An exposed tryptophan is the landmark of this site: a broad aromatic side chain on a helix, bordered by small hydrophobic residues and ringed by charged ones. The target is a MerR family transcriptional regulator from Actinomycetes, and the binder is a nanobody. Both are numbered sequentially along the chains shown.

Target sequence: MSGRPEGLSIGQVARRTGLSVHTLRFYEREGVLLSAPARRAGRQRVYGEDDVAWLRLCVVLRASGMPLPEIRRYTELAREGEGTEGARLALLRDHEARVTDQMAELTRCLDLIRYKVAVYEDLTAAATGAPGHGCGGAPGAVDPAPHGAGPAGGTGGPGAE

Starting nanobody: QVQLVESGGGLVQAGGSLRLSCAASGRGVRPIAYGWFRQAQGKEREFVATIIGFLGDTYYTNSVKGRFTISRDDATNTVYLQMNSLKPEDTAIYYCAAARGDKGFLVTRVSGYNYWGQGTQVTVSS

A model of the two together, with the target as the first chain:
């Protein structure tokens, strides 16, 4: 019907999608491909440009945390086509909620990290406000910050409280 | 509904360049893909190029790879087709199209697209 391009090898699809050949074969087995594979003489699987586009979508869904069984179900519904829009919407709404929850959690984590960064910026600014106070004598340095309650030097781990 | 209006067609000598524009407007769900298709006299409408809205990925028919570039300006909701090194075989009516994504994500096929512009004529003389 349309003048579509000739087929692509699995290696070409891997390069186009950023997936390994191993991952592509796994996706084949899991039923994530949009269309049934065609075979050439010699039984080599042949892909089209629409398969590349579909796989690129699946990469995004996977990277955002959509479970593989849900992607498989979404693919099945897409193959069926007309009449499955409500079911596809339900899957995408469930995933939207999942992504929204993840973003809220990351926002809370970022708030804590920003607070810790600010605390350590203040602590290191106070300490480095005394340049040259290291071993070997100090020209013109201000007093170093008092020794903290932690062990001498090198202690990692606890936040700046 | 999405409404599509093409412009930029015309007559050009072989080896020349044209840039087609497609202004998209309307309310509702934004399309997942925009495409350019063409129809030469006496032939079926065929795929030329597609851009996926959310990824920016682009796809081309083999005969235009390296010569044509599809792009999108999100601020103006306009899709472009830059056509370089034009050949007489590129002579056709060029159509802008948009896909909702409800047709199985068939972004290189006419059957995957829901909305169509009226077309703009491109004529390449030898």
């Amino acid at each position: 019907m349309s003048g579509r391009p000739e087929g692509l090898s699995i290696g070409q699809v891997a390069r186009r999608t950023g997936l390994s050949v191993h991952t592509l074969r796994f996706y084949e087995r899991e039923g994530v491909l949009l269309s049934a594979p065609a075979r050439r003489a010699g039984r080599q699987r042949v892909y089209g440009e629409d398969d590349v586009a579909w796989l690129r979508l699946c990469v995004v869904l996977r990277a955002s945390g959509m479970p593989l069984p849900e992607i498989r179900r979404y693919t099945e519904l897409a193959r069926e086509g007309e009449g499955t829009e409500g079911a596809r919407l339900a899957l995408l709404r469930d995933h939207e909620a999942r992504v929204t929850d993840q973003m809220a959690e990351l926002t809370r984590c970022l708030d804590l990290i920003r607070y810790k960064v600010a605390v350590y910026e203040d602590l290191t600014a106070a300490a480095t406000g005394a340049p040259g106070h290291g071993c070997g004598g100090a020209p013109g340095a201000v007093d170093p910050a008092p020794h903290g309650a932690g062990p001498a030097g090198g202690t990692g781990g606890p936040g700046a409280e | 509904q999405v409404q599509l209006v093409e412009s930029g067609g015309g007559l050009v000598q072989a080896g020349g360049s044209l840039r087609l524009s497609c202004a998209a407007s309307g309310r509702g769900v934004r399309p997942i893909a925009y495409g350019w298709f063409r129809q030469a006299q006496g032939k079926e409408r065929e795929f030329v190029a597609t851009i996926i809205g959310f990824l920016g990925d682009t796809y081309y028919t083999n005969s235009v790879k390296g010569r044509f570039t599809i792009s999108r300006d999100d601020a103006t909701n306009t899709v472009y087709l830059q056509m370089n090194s034009l050949k007489p075989e590129d002579t056709a009516i060029y159509y802008c199209a948009a896909a909702r994504g409800d047709k199985g994500f068939l972004v290189t096929r006419v059957s995957g697209y829901n909305y169509w512009g009226q077309g703009t004529q491109v004529t390449v003389s030898s």

The tryptophan is the target's Trp54. Around it lie the target's Ala53, Leu57 and Val60, the acidic Glu49 and Asp50, and the basic Arg56 and Arg88. In the starting design, CDR3 supplied Phe105, which rested on Ala53 and Trp54, and Thr108 and Arg109, which bonded to Asp50. CDR2 supplied Tyr59 against Val52 and Ala53, and Asp57, which formed a salt bridge with Arg56. In the framework, Asn62 hydrogen-bonded to Glu6, and Lys65 paired with Glu49. Everything here, structures and binding outcomes alike, was estimated by computation from predicted interfaces; none of it has been measured.

The first step was the replacement Asn114Asp, late in CDR3, and it was predicted to be harmless. Neither side chain had a steady contact with the target. Small shifts appeared elsewhere: the binder's Thr108 now touched Glu49, while Leu106 lost its contact with Asp50. With no gain in computed binding, Asn114 stayed in the baseline.

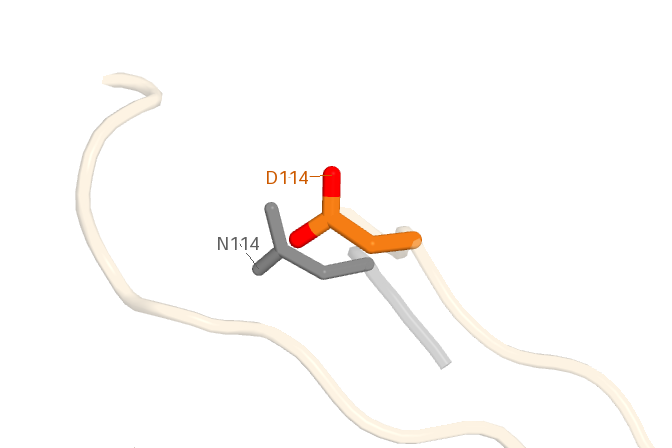
Asn114Asp, with the old side chain in gray and the new one in orange; no target residue is close enough to be drawn. In every panel, a dashed line is a polar contact in that particular model; only those that persist from model to model count as bonds in the text.

Next came Phe105Tyr + Thr108Ser, both in CDR3, and computed binding went up. Phe105 had covered the target's Ala53 and Trp54; Tyr105 covered both and also reached Leu57, perhaps because it is slightly larger. Ser108 kept the hydrogen bonds to Asp50, from backbone and side chain, but not Thr108's packing there. The pose also shifted, and the pair was tested only together, so neither replacement can claim the gain. Both joined the baseline.

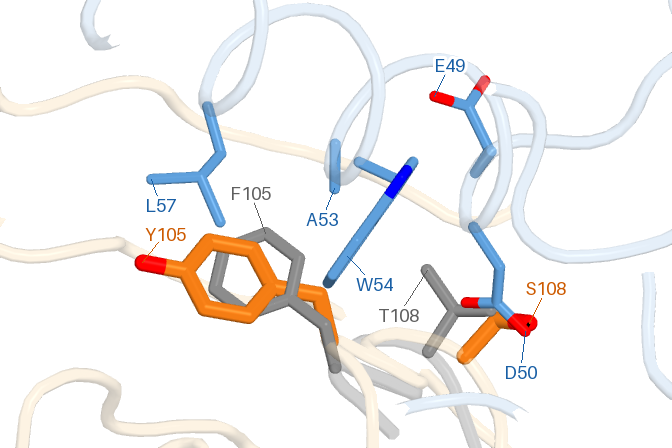
Phe105Tyr + Thr108Ser beside the target's Glu49, Asp50, Ala53, Trp54 and Leu57.

Leu106Arg, the next step, was computed to be strongly unfavorable. Leu106 had rested against the target's Asp50. An arginine might be expected to pair with that acid, but the model could not place the variant reliably, so its contacts cannot explain the drop. Opposite charge alone was evidently not enough. Leu106 was retained.

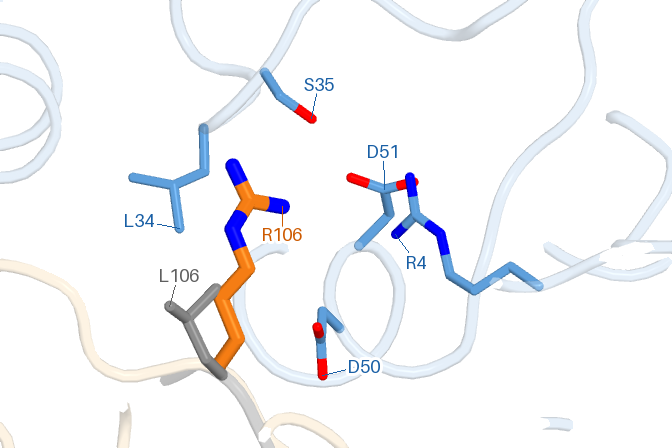
Leu106Arg, laid onto the earlier design's pose, near the target's Arg4, Leu34, Ser35, Asp50 and Asp51.

At the start of the CDR3 contact region, Asp102Ile was predicted to be harmful. Asp102 had sat near the target's Glu85, a like charge, while its backbone hydrogen-bonded to Arg88. Ile102 packed instead against Trp54, Tyr74 and Ala78 in a shifted pose. Those added hydrophobic contacts did not compensate, possibly because the negative charge near Arg88 was gone. The baseline kept Asp102.

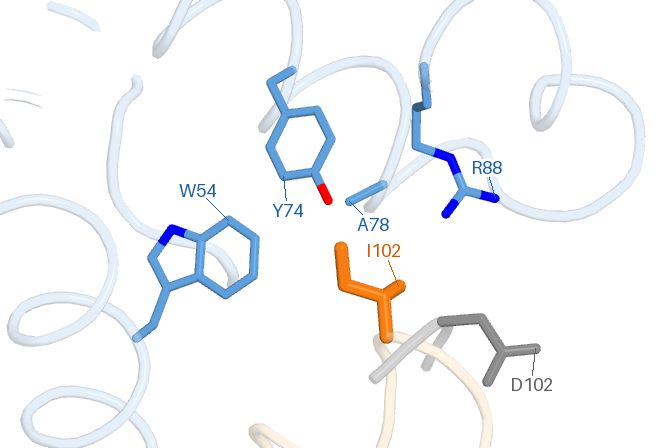
Asp102Ile beside the target's Trp54, Tyr74, Ala78 and Arg88.

The following step returned to position 106 with Leu106Gln, and computed binding went up. Leu106 had packed on the target's Asp50; Gln106 made only slight contact with it. The larger changes lay elsewhere as the pose shifted: the binder's Asp102 exchanged its backbone hydrogen bond for a salt bridge with Arg88, and Thr61 gained a hydrogen bond to Glu6. The benefit may therefore have been indirect. Gln106 entered the baseline.

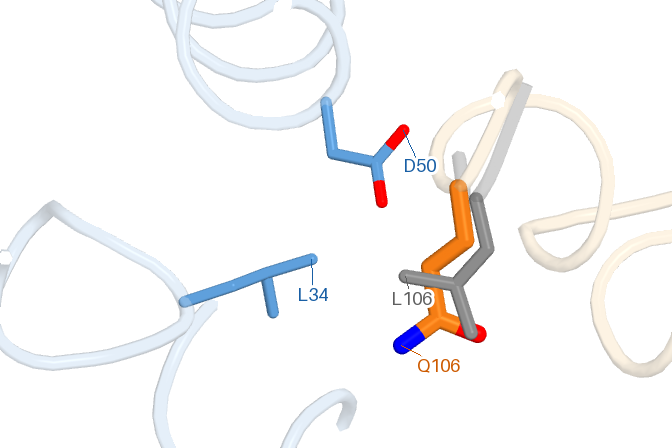
Leu106Gln beside the target's Leu34 and Asp50.

Asp102Met was then computed to be highly unfavorable. In the baseline, Asp102 now paired with the target's Arg88 and both hydrogen-bonded to and packed against Tyr74. Methionine is uncharged and cannot form that salt bridge, a likely part of the loss, though the variant's placement was too uncertain for its own contacts to be read. Asp102 remained.

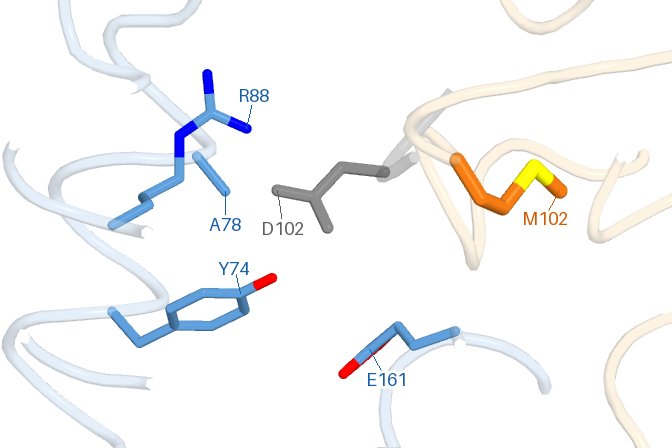
Asp102Met, laid onto the earlier design's pose, near the target's Tyr74, Ala78, Arg88 and Glu161.

In CDR2, Tyr59Glu sent computed binding down sharply. Tyr59 had lain against the target's Glu49, Val52 and Ala53, a surface that is partly acidic and partly hydrophobic. Glutamate lacks the aromatic ring that covered it, which may account for the loss, but no trustworthy arrangement was predicted for the variant. Tyr59 was kept.

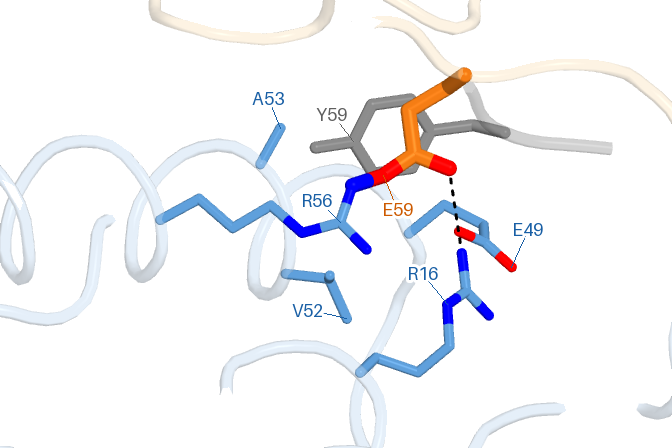
Tyr59Glu near the target's Arg16, Glu49, Val52, Ala53 and Arg56.

Gly112Ala, in the later part of CDR3, was predicted to be helpful. Neither glycine nor alanine had a steady contact with the target, and the one listed change was a loss, the hydrogen bond from the binder's Thr61 to Glu6. The contacts do not explain the improvement. Ala112 was carried forward.

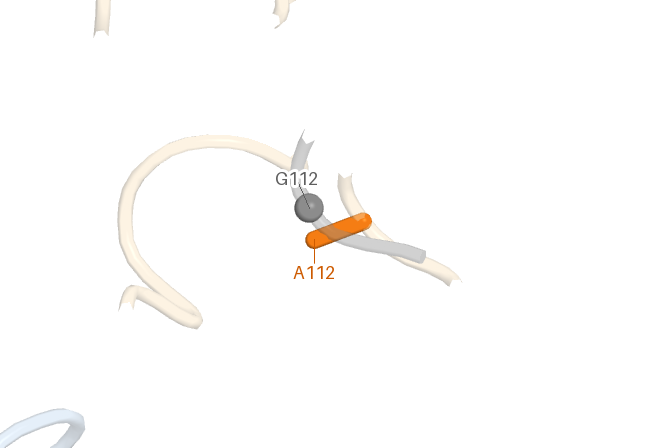
Gly112Ala; no target residue is close enough to be drawn.

The next step paired a CDR2 replacement with one in CDR3, Gly53Pro + Tyr105Phe, and computed binding went down. Position 53 had no steady target contact before or after. Phe105 still covered the target's Ala53, Trp54 and Leu57, as Tyr105 had, and the binder's Asp57 gained packing on Arg56. The contacts thus give no reason for the decline, and the two replacements cannot be separated. Neither was adopted.

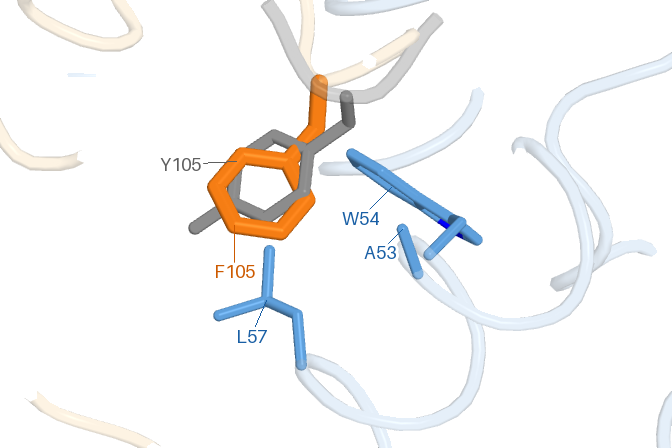
Tyr105Phe, from the paired step, beside the target's Ala53, Trp54 and Leu57.

Asp102Glu kept the charge and lengthened the side chain, and it was predicted to be harmful. Asp102 had packed on the target's Trp54 and Tyr74, hydrogen-bonded to Tyr74 and paired with Arg88. Glu102 did all of this and touched Ala78 too, while the binder's Gln106 gained a hydrogen bond to Ser35. More contacts did not mean better computed binding; perhaps the longer side chain fits less well. The baseline was unchanged.

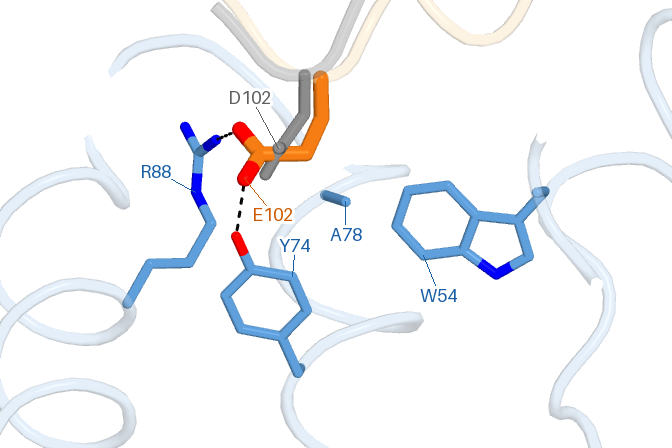
Asp102Glu beside the target's Trp54, Tyr74, Ala78 and Arg88.

Leu55Tyr + Tyr105Phe, again joining CDR2 and CDR3, was computed to be very unfavorable. Leu55 had made only light contact with the target's Val60, whereas Tyr105 had covered Ala53, Trp54 and Leu57. No dependable pose emerged for the double variant, so the contacts cannot show which replacement did the damage. Leu55 and Tyr105 both stayed.

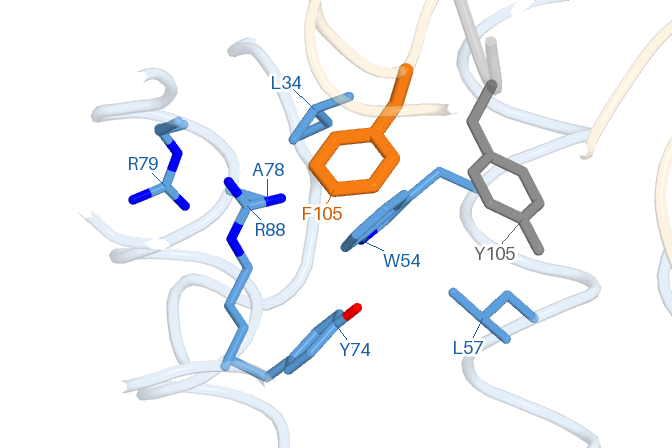
Tyr105Phe, from the paired step and laid onto the earlier design's pose, near the target's Leu34, Trp54, Leu57, Tyr74, Ala78, Arg79 and Arg88.

With Asp57Asn + Asp102Asn, computed binding fell steeply. Asp57 had formed a salt bridge with the target's Arg56, and Asp102 one with Arg88 alongside its contacts with Trp54 and Tyr74. Asparagine is close to aspartate in size but carries no charge, so losing both salt bridges is a plausible cause. The variant's position was uncertain, however, and the share of each replacement is unknown. Both aspartates were retained.

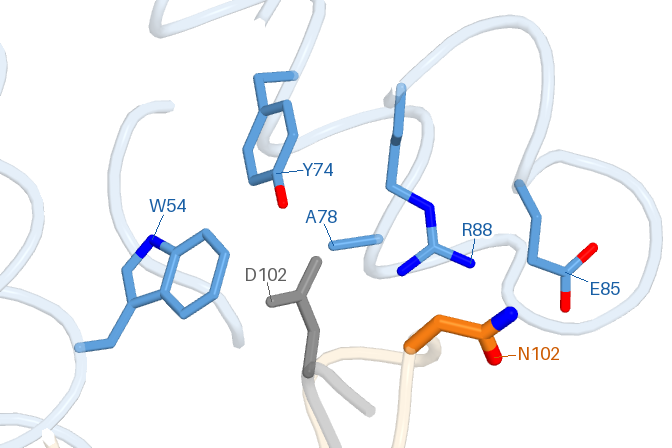
Asp102Asn, from the paired step and laid onto the earlier design's pose, near the target's Trp54, Tyr74, Ala78, Glu85 and Arg88.

Tyr105Phe + Gln106Leu, at neighboring CDR3 positions, was predicted to be severely harmful. Phe105 kept Tyr105's contacts with the target's Ala53, Trp54 and Leu57. Leu106 kept Gln106's contact with Leu34 and added one with Asp50. But the pose shifted, and the binder's Asp102 lost its packing on Trp54 and all its listed contact with Tyr74. That loss may explain the drop, though not which replacement caused it. The baseline kept Tyr105 and Gln106.

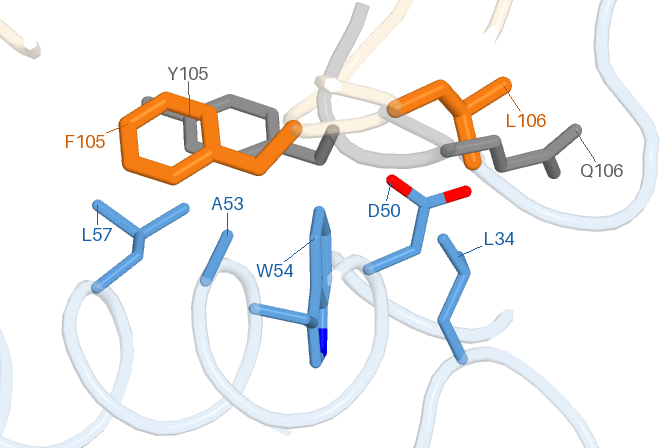
Tyr105Phe + Gln106Leu beside the target's Leu34, Asp50, Ala53, Trp54 and Leu57.

Tyr59Gln was another replacement at the CDR2 tyrosine, and it was computed to be strongly unfavorable. Tyr59 had covered the target's Glu49, Val52 and Ala53. Glutamine is neutral, so a clash of like charges with Glu49 cannot be blamed here; the missing aromatic ring is the likelier common factor with Tyr59Glu. Again the model settled on no reliable pose, and Tyr59 stayed.

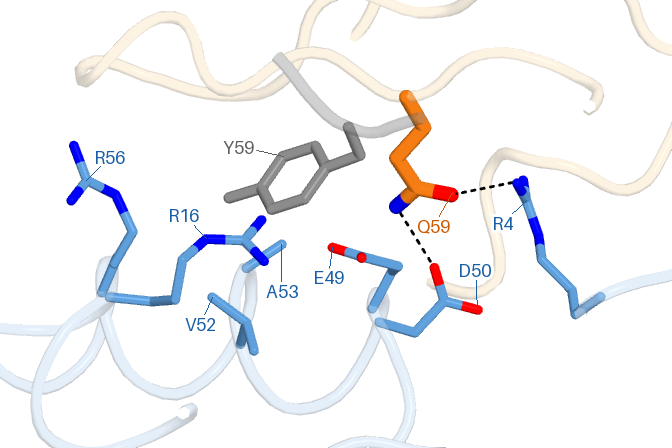
Tyr59Gln near the target's Arg4, Arg16, Glu49, Asp50, Val52, Ala53 and Arg56.

Arg30Asn + Tyr113His, in CDR1 and CDR3, was predicted to be helpful. None of the four side chains, old or new, had a steady contact with the target, and no other contact changed. The interface offers no explanation, and the pair was not separated. Asn30 and His113 both entered the baseline.

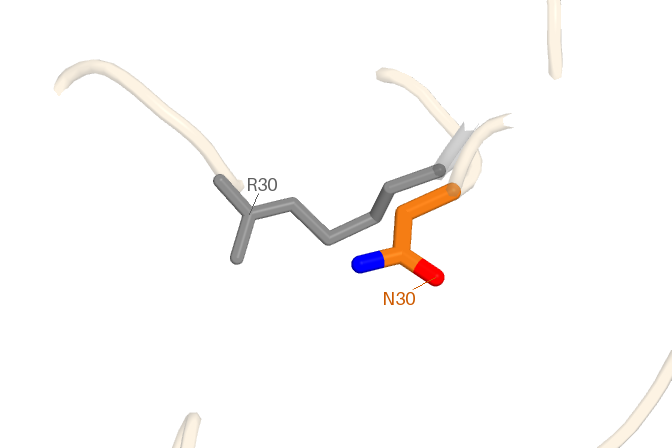
Arg30Asn, from the paired step; no target residue is close enough to be drawn.

For Lys103Arg, in CDR3, computed binding stayed about level. Both side chains are positively charged, and neither had a steady contact with the target, which fits the small effect. Lys103 was left in place.

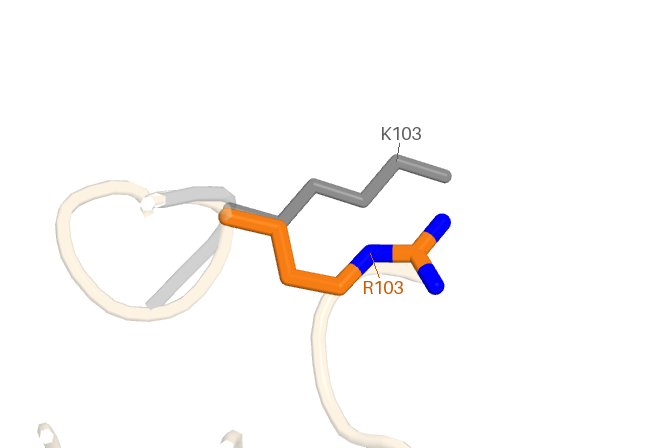
Lys103Arg; no target residue is close enough to be drawn.

Tyr59Leu tested a hydrophobic side chain without a ring, and computed binding dropped heavily. The tyrosine's contacts with the target's Glu49, Val52 and Ala53 could not be traced in the variant, whose pose was unreliable. Since leucine is itself hydrophobic, greasiness alone does not seem to be what this position needs. Tyr59 was retained.

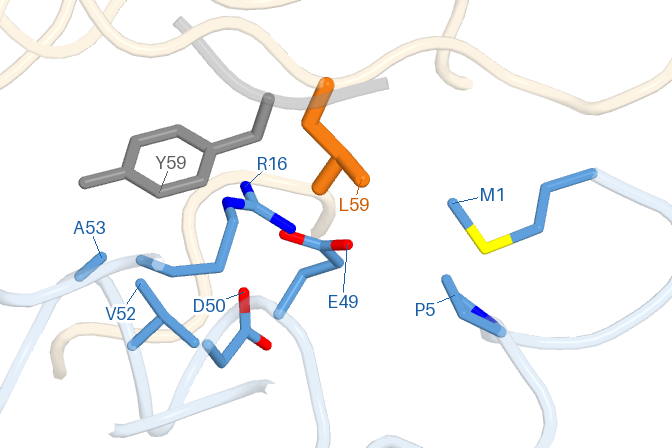
Tyr59Leu near the target's Met1, Pro5, Arg16, Glu49, Asp50, Val52 and Ala53.

Tyr105Leu, a lone replacement in CDR3, was computed to be unfavorable. Leu105 touched the same target residues as Tyr105 had: Ala53, Trp54 and Leu57. What changed was the side chain's character, and an aromatic ring probably suits the face of Trp54 better. Tyr105 remained in the baseline.

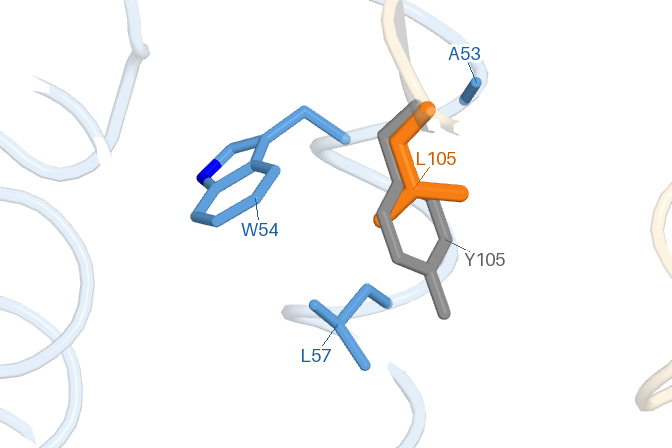
Tyr105Leu beside the target's Ala53, Trp54 and Leu57.

The best design was therefore the baseline carrying Arg30Asn, Phe105Tyr, Leu106Gln, Thr108Ser, Gly112Ala and Tyr113His, and its computed binding was far better than the starting design's.

Final nanobody: QVQLVESGGGLVQAGGSLRLSCAASGRGVNPIAYGWFRQAQGKEREFVATIIGFLGDTYYTNSVKGRFTISRDDATNTVYLQMNSLKPEDTAIYYCAAARGDKGYQVSRVSAHNYWGQGTQVTVSS

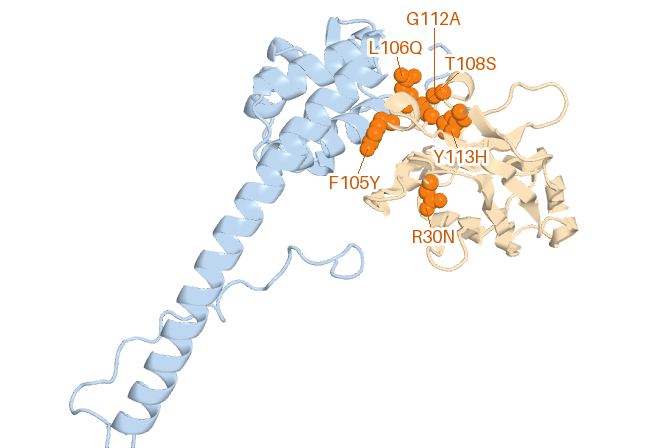
The whole final complex, with the target in pale blue, the nanobody in pale orange and the side chains that differ from the start as orange spheres.

For this target, the predictions favor a binder built around two aromatic side chains and a set of well-placed charges. Position 59 wants tyrosine against the target's Glu49, Val52 and Ala53: acidic, neutral polar and aliphatic substitutes all fared far worse. Position 105 wants an aromatic over Ala53, Trp54 and Leu57. Leucine alone was worse there; tyrosine looks preferable to phenylalanine, but those two were compared only alongside other replacements.

Position 102 favors aspartate, which pairs with the target's Arg88 and also meets Trp54 and Tyr74. Hydrophobic residues did worse, and so did the longer glutamate, so both charge and length appear to matter. Aspartate at 57, opposite Arg56, looks worth keeping, though it was tested only together with position 102. At 106, near Leu34 and Asp50, glutamine was favored over leucine, and arginine is best avoided.

Serine at 108 and arginine at 109 both bond to the target's Asp50, Lys65 pairs with Glu49, and Thr61 and Asn62 hydrogen-bond to Glu6. These are sensible contacts to preserve, but apart from the paired change at 108 they were never tested. Finally, positions away from the target still counted: alanine at 112 helped by itself, and asparagine at 30 with histidine at 113 helped as a pair, for reasons the contacts do not reveal. Added contacts are a poor guide on their own, since several replacements that kept or gained them were still predicted to bind less well.